The surface this nanobody covers, on a general stress protein from Bacillales, is formed by helices rich in acidic side chains, with a valine exposed among them. Beside them lie short loops and a strand bearing a lysine.

The target sequence is: MKEIKSIEDWESVVEQSNEESVFLLKHSSTCPVSAAGYHAFEKFETDIPKYYLVVQASRPLSNEVASDLGIRHESPQLFLLKDGKAVWNASHYSISNSKIKLAVEANG

The starting nanobody is: QLQLVESGGGLVQAGGSMRLSCAASGTIRHSRIGWHRQAPGKQRELVAKIIFSYTKYDDSVKGRFTISRDNTKNTVYLQMNSLKVEDTAVYYCAARFLRDDGPEYWGQGTQVTVSS

Here is the predicted structure of the unmutated complex.
């Protein structure tokens, strides 16, 4: 998984999503629920590129993502991006191997 | 409400060049923006699109047309080179914010006529 930190990184992720699906995780470094979601997502085997941001380290970036996608901020929160939009998202305990697998099968 | 106004169309000889402009009434930085065209008796088709720095073109215009934008002027451009008679159409600018739940905004169109 690759960390993004800047608005420019986010713009590049959105651009890439027009060529292939990508994942973006909002991760909270101080939250056990976010740690569980991070590990479940990290272990999920896929060829889909995986990105994450750390909310506490990149607050302006986290705010920009919520604004651009029009999806209320949560952490942890996982997006599947395609064609510059979130075609699926999940938060908290909904970030699980089985739910990620279904999202890939439905959208991917 | 975002308003879009196209300009720059007109008559041009085949092989010539023309630049279309699409002026927006507000910021377009966070928008998917496209140029579409509709030839007589045909359906409207996407010609080029831009999001941030990503561009994509219909195969019929690749290498001849370039989409670009100036976020400080809230304006999107379509540079059309090596024009052909089959490029004759009404050209429309369209924009949609990255958010999925917003409307798509359209301009009124500008006529491009390519004479042989």
């Amino acid at each position: 998984m690759k960390e993004i930190k800047s608005i420019e990184d986010w713009e590049s992720v959105v651009e890439q999503s027009n060529e292939e699906s990508v994942f973006l995780l909002k991760h909270s470094s101080t939250c056990p629920v976010s740690a569980a979601g991070y590990h479940a997502f990290e272990k999920f085997e896929t060829d889909i590129p995986k990105y994450y941001l750390v909310v506490q380290a990149s607050r302006p970036l986290s705010n920009e993502v919520a604004s651009d996608l029009g999806i209320r901020h949560e952490s942890p929160q996982l997006f599947l991006l395609k064609d510059g939009k979130a075609v699926w998202n999940a938060s908290h305990y909904s970030i699980s191997n089985s739910k990620i697998k279904l999202a890939v099968e439905a959208n991917g | 409400q975002l308003q879009l106004v196209e300009s720059g169309g007109g008559l041009v000889q085949a092989g010539g060049s023309m630049r279309l402009s699409c002026a927006a009434s507000g910021t377009i930085r966070h928008s998917r923006i496209g140029w579409h065209r509709q030839a007589p008796g045909k359906q409207r088709e996407l010609v080029a699109k831009i999001i941030f720095s990503y561009t994509k073109y219909d195969d019929s215009v690749k290498g001849r047309f370039t989409i670009s934008r100036d976020n400080t002027k809230n304006t999107v451009y379509l540079q059309m080179n090596s024009l052909k008679v089959e490029d004759t159409a009404v050209y429309y600018c369209a924009a949609r914010f990255l958010r999925d739940d917003g409307p798509e905004y359209w301009g009124q169109g500008t006529q491009v006529t390519v004479s042989s």

All structures and binding changes here are computed predictions, not measurements. Numbering runs sequentially along each chain, without an antibody scheme. Target residues are marked as such, and all others belong to the binder. Each mutant is made from the best design so far, the incumbent.

We begin in CDR1 with R29L, replacing an arginine that forms salt bridges with target E11 and E64. Can you tell me whether this mutant is predicted to bind less or more avidly than the start? Far less avidly. It cannot be placed on the target with confidence, plausibly because leucine offers the glutamates no positive charge.

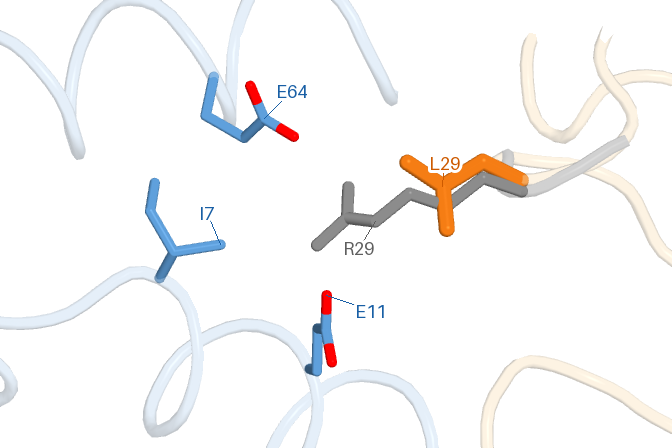
R29L is overlaid on the earlier pose near target I7, E11 and E64, with the old side chain gray, the new one orange and target residues blue. Dashes in these pictures mark polar contacts in a single prediction; some don't hold up in repeat predictions, and the text doesn't count them.

D101R reverses the charge of a CDR3 aspartate that has no steady partner on the target. Would it hurt the modelled grip? Yes, severely, and no reliable binding arrangement emerges. The aspartate's contacts do not explain this result.

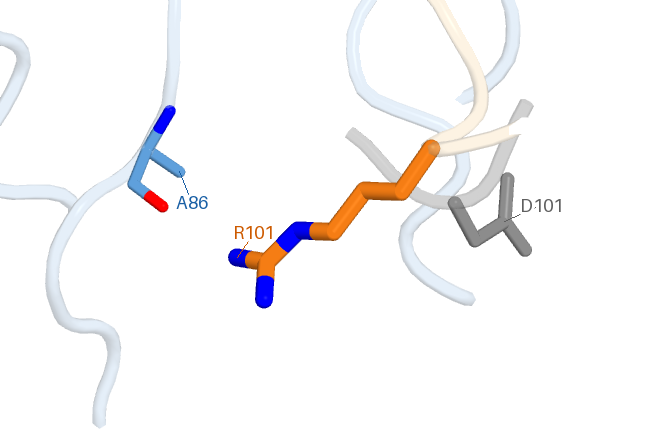
D101R is overlaid on the earlier pose near target A86.

R32T puts threonine in place of a CDR1 arginine that lies against target K85. Where does this mutant land in predicted binding? Above the start, so it becomes the incumbent. T32 only grazes target G84, but hydrogen bonds appear elsewhere: K49 to target N18, R99 to the backbone of target G70, and between the backbones of L98 and target A86. I51 loses its packing against target V14, as does R99 against target G70. Removing a positive charge beside the lysine probably relieves repulsion.

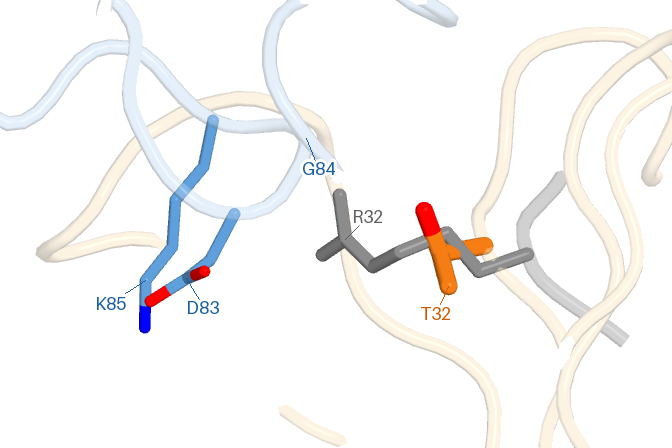
R32T is shown with target D83, G84 and K85.

R96, in CDR3, also holds a positive charge near target K85. What does R96G do to predicted binding? It weakens it greatly, leaving the complex uncertain. Glycine removes the whole side chain and frees the backbone, so any relief of repulsion may be outweighed by a loss of loop shape.

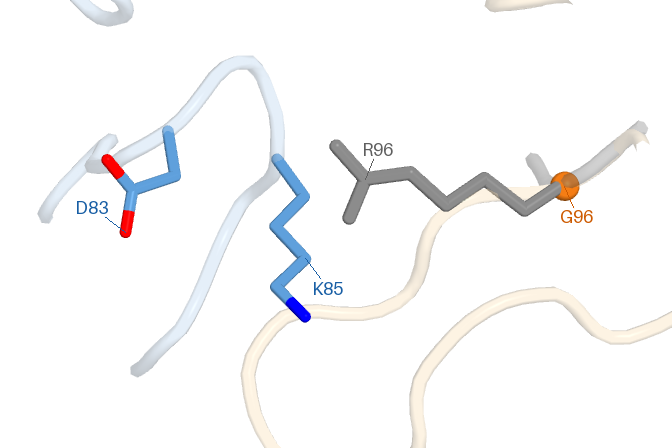
R96G is overlaid on the earlier pose near target D83 and K85.

In CDR1, H30 rests against target D68 and hydrogen bonds to it. What happens when the binder carries H30R? Predicted binding improves, and H30R joins R32T in the incumbent. R30 forms salt bridges with target E11, E64 and D68 and lies against both glutamates. R29 gives up its bridge to target E11, while R99 regains its packing on target G70. Arginine's length and broad, charged tip probably let it span an acidic cluster that histidine reaches only at the edge.

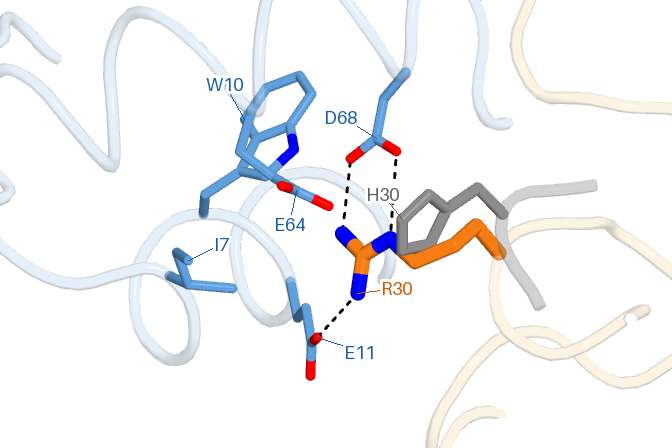
H30R is shown with target I7, W10, E11, E64 and D68.

Now consider F52K/L98N. F52, in CDR2, covers target E11, V14 and E15, while L98, in CDR3, sits against target V14 and D68. Would the pair make this binder worse or better? Much worse, by prediction, with no dependable placement. Stripping hydrophobic cover from the valine is a likely cause, although this mutant cannot apportion the blame between its mutations.

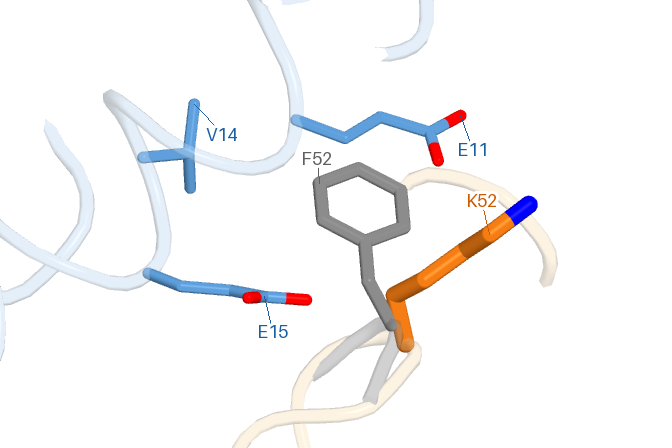
F52K is overlaid on the earlier pose near target E11, V14 and E15.

R30H/L98H replaces both the arginine bridging target E11, E64 and D68 and the leucine touching target V14 and D68. Do you expect less or more avid binding than the incumbent's? The prediction is far less avid, and the new contacts are uncertain. Histidine has already ranked below arginine at position 30, so that reversal probably contributes, and we cannot separate out the cost of L98H.

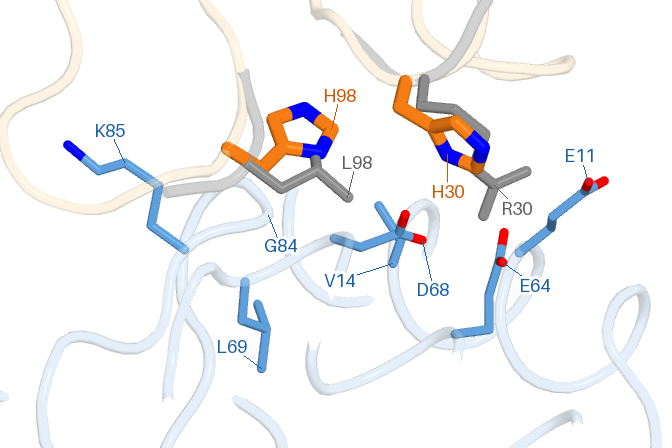
R30H/L98H is shown with target E11, V14, E64, D68, L69, G84 and K85.

R99Y changes a CDR3 arginine that lies along target L69 and G70. Would it hurt the binder's hold? Yes, predicted binding falls sharply, and no trustworthy complex results. A rigid ring may be unable to follow the end of this helix as a long, flexible arginine does, and it brings no positive charge to an acidic neighbourhood.

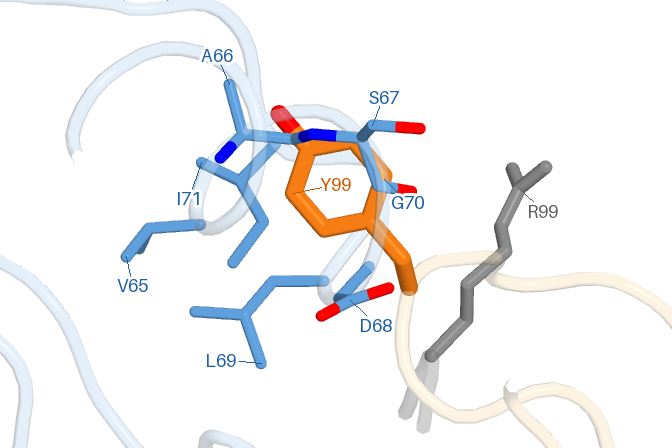
R99Y is overlaid on the earlier pose along target residues V65 to I71.

R96W/R99S removes two CDR3 arginines, the first now pressed against target K85 and the second against target L69 and G70. Where does this mutant land relative to the incumbent? Far below it in predicted binding, without a clear position on the target. Given R99Y, losing R99 is a reasonable suspect, but the pair does not tell us what R96W does alone.

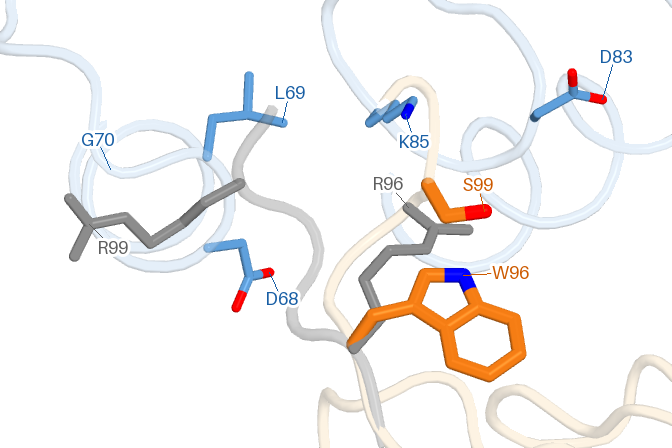
R96W/R99S is overlaid on the earlier pose near target D68, L69, G70, D83 and K85.

I51, in CDR2, only brushes target V14, E15 and N18. What does I51M do to computed binding? It weakens it. Methionine does settle against target V14 and G84, so the contacts alone do not explain the decline. Perhaps the branched isoleucine supports the loop better. Notice that closer contact need not mean a better design.

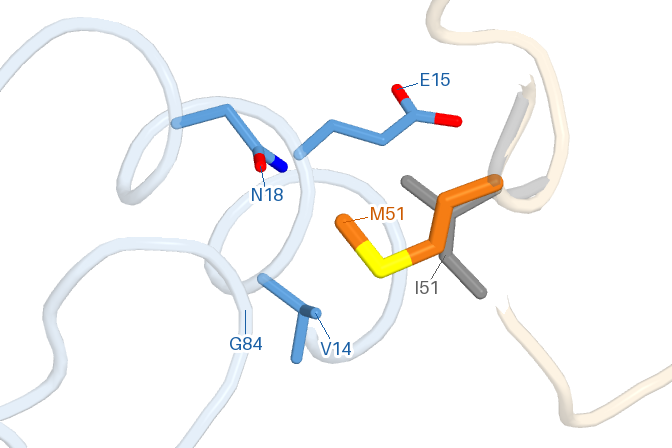
I51M is shown with target V14, E15, N18 and G84.

D100, in CDR3, forms a salt bridge with target K85. What happens when the binder carries D100N? Predicted binding deteriorates greatly. N100 finds no steady partner, L98 slips off target V14, and R99 loses its packing against target L69. Asparagine has nearly the shape of aspartate without the charge, which suggests that the charge helps hold this incumbent's CDR3 in place.

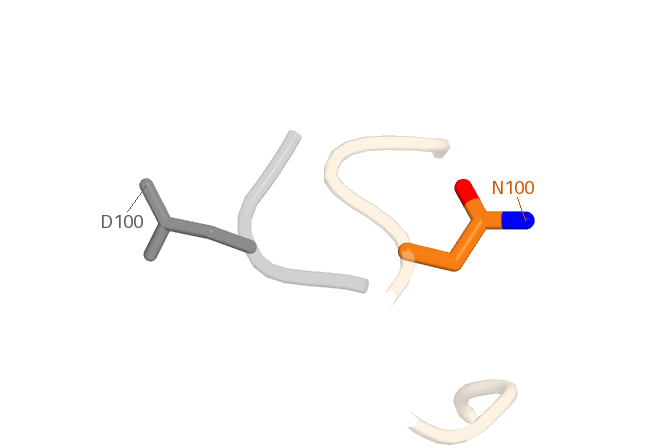
D100N is shown with the old binder laid onto the new pose and no target residue close enough to draw.

L98V shortens the CDR3 leucine that touches target V14 and D68. Would that make the binder worse or better? Far worse in the prediction. V98 keeps target D68 but no longer reaches target V14. Although R99 gains a backbone hydrogen bond with target D68, D100 loses its bridge to target K85. Being hydrophobic is apparently not enough here without leucine's reach.

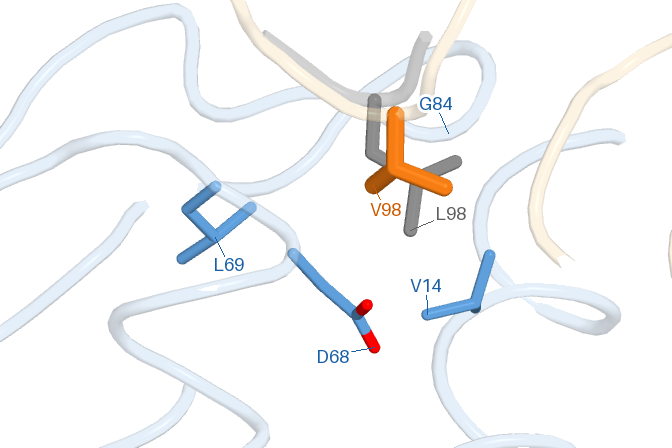
L98V is shown with target V14, D68, L69 and G84.

L98T puts threonine in place of the same leucine, against target V14 and D68. May I ask whether this mutant binds less or more avidly than the incumbent? Far less avidly, as computed, and its placement is unreliable. Threonine is about as short as valine and carries a hydroxyl, so it probably sacrifices both reach and hydrophobic contact.

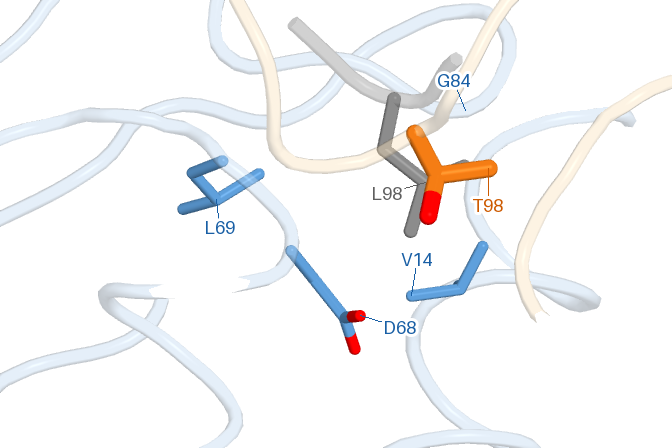
L98T is overlaid on the earlier pose near target V14, D68, L69 and G84.

F52R brings a positive charge to the CDR2 position whose ring covers target E11, V14 and E15. Would it hurt the modelled grip? Yes, badly, leaving no convincing fit. Despite the nearby glutamates, this spot probably favors a ring that can lie across the valine and the carbon stems of those acids. That reading also fits F52K/L98N.

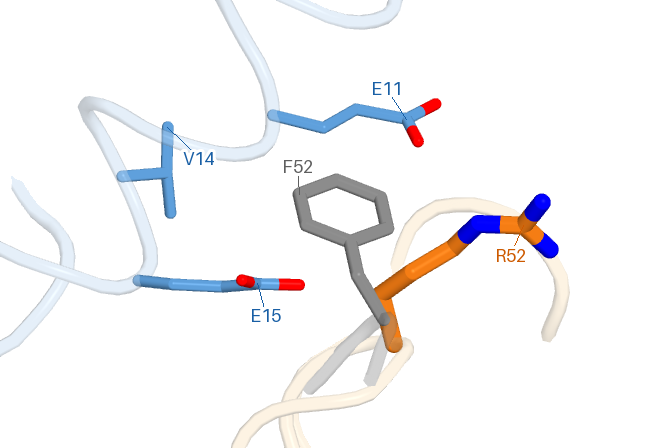
F52R is overlaid on the earlier pose near target E11, V14 and E15.

T32Y/R96W introduces two aromatic residues. T32, in CDR1, now has no steady target contact, while R96, in CDR3, lies against the like-charged target K85. Where does this mutant land? Above the incumbent in predicted binding, and both mutations are carried forward. Y32 nestles against target N18, D83 and G84, hydrogen bonding to the asparagine and to the backbone of the other two. W96 has no steady contact with the target.

Elsewhere, L98 gains contact with target G84, and R99 hydrogen bonds to the backbone of target S67 and D68. K49 loses its bond to target N18, and D100 its bridge to target K85. Tyrosine plausibly adds a polar anchor while tryptophan removes repulsion and preserves bulk, but neither mutation is tested alone, so the credit belongs to the pair.

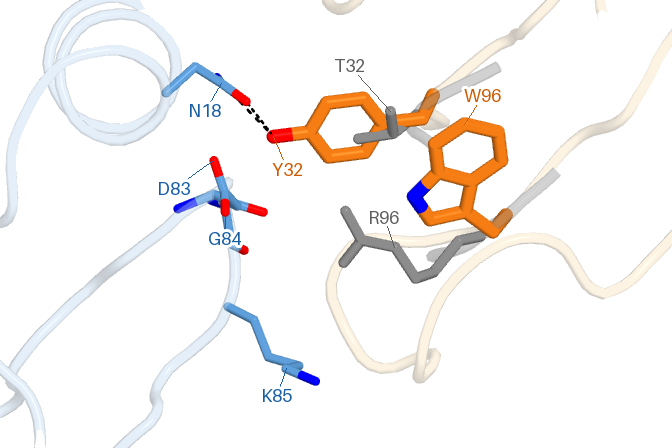
T32Y/R96W is shown with target N18, D83, G84 and K85.

R99 now hydrogen bonds to the backbone of target S67, pairs backbone to backbone with target D68, and lies along target L69 and G70. What does R99L do to predicted binding? It weakens it greatly, and the complex becomes uncertain. Leucine can offer packing but no charge or side-chain hydrogen bond. Together with the tyrosine and serine mutants, this suggests that arginine's combination of length and a charged tip matters here.

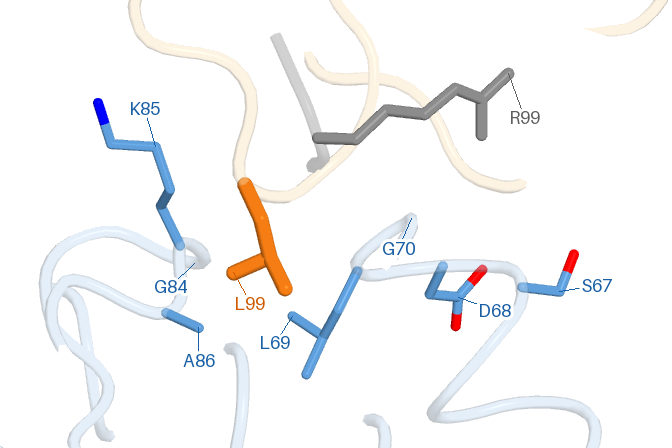
R99L is overlaid on the earlier pose near target S67, D68, L69, G70, G84, K85 and A86.

The best design of the series therefore carries H30R/R32Y/R96W relative to the start, and ranks far above it in predicted binding.

Its sequence is: QLQLVESGGGLVQAGGSMRLSCAASGTIRRSYIGWHRQAPGKQRELVAKIIFSYTKYDDSVKGRFTISRDNTKNTVYLQMNSLKVEDTAVYYCAAWFLRDDGPEYWGQGTQVTVSS

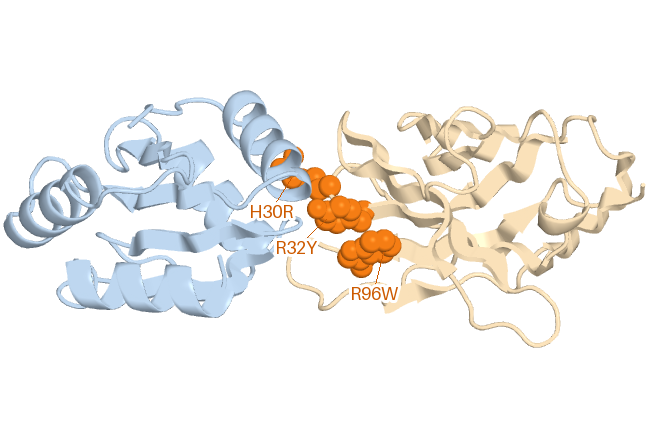
The whole final complex is shown with the target pale blue, the binder pale orange and the side chains that differ from the start as orange spheres.

What, then, does this target want from a binder? In the final, confidently modelled interface, the predictions favor arginine at position 30 to span target E11, E64 and D68. They favor phenylalanine at 52 and leucine at 98 around target V14, and arginine at 99 along target S67 to G70. Tyrosine at 32, introduced together with tryptophan at 96, engages target N18, D83 and G84. S53 and Y54, never varied, add hydrogen bonds to target E15 and E19 respectively. An acidic CDR3 partner appears to suit target K85, a role held earlier by D100 and in the final design by D101.

The predictions argue against crowding that lysine with positive charge, removing either aspartate, putting a basic residue at 52, shortening L98 or replacing R99. They also disfavor leucine at 29, methionine at 51 and glycine at 96, so even positions outside the final set of contacts deserve care.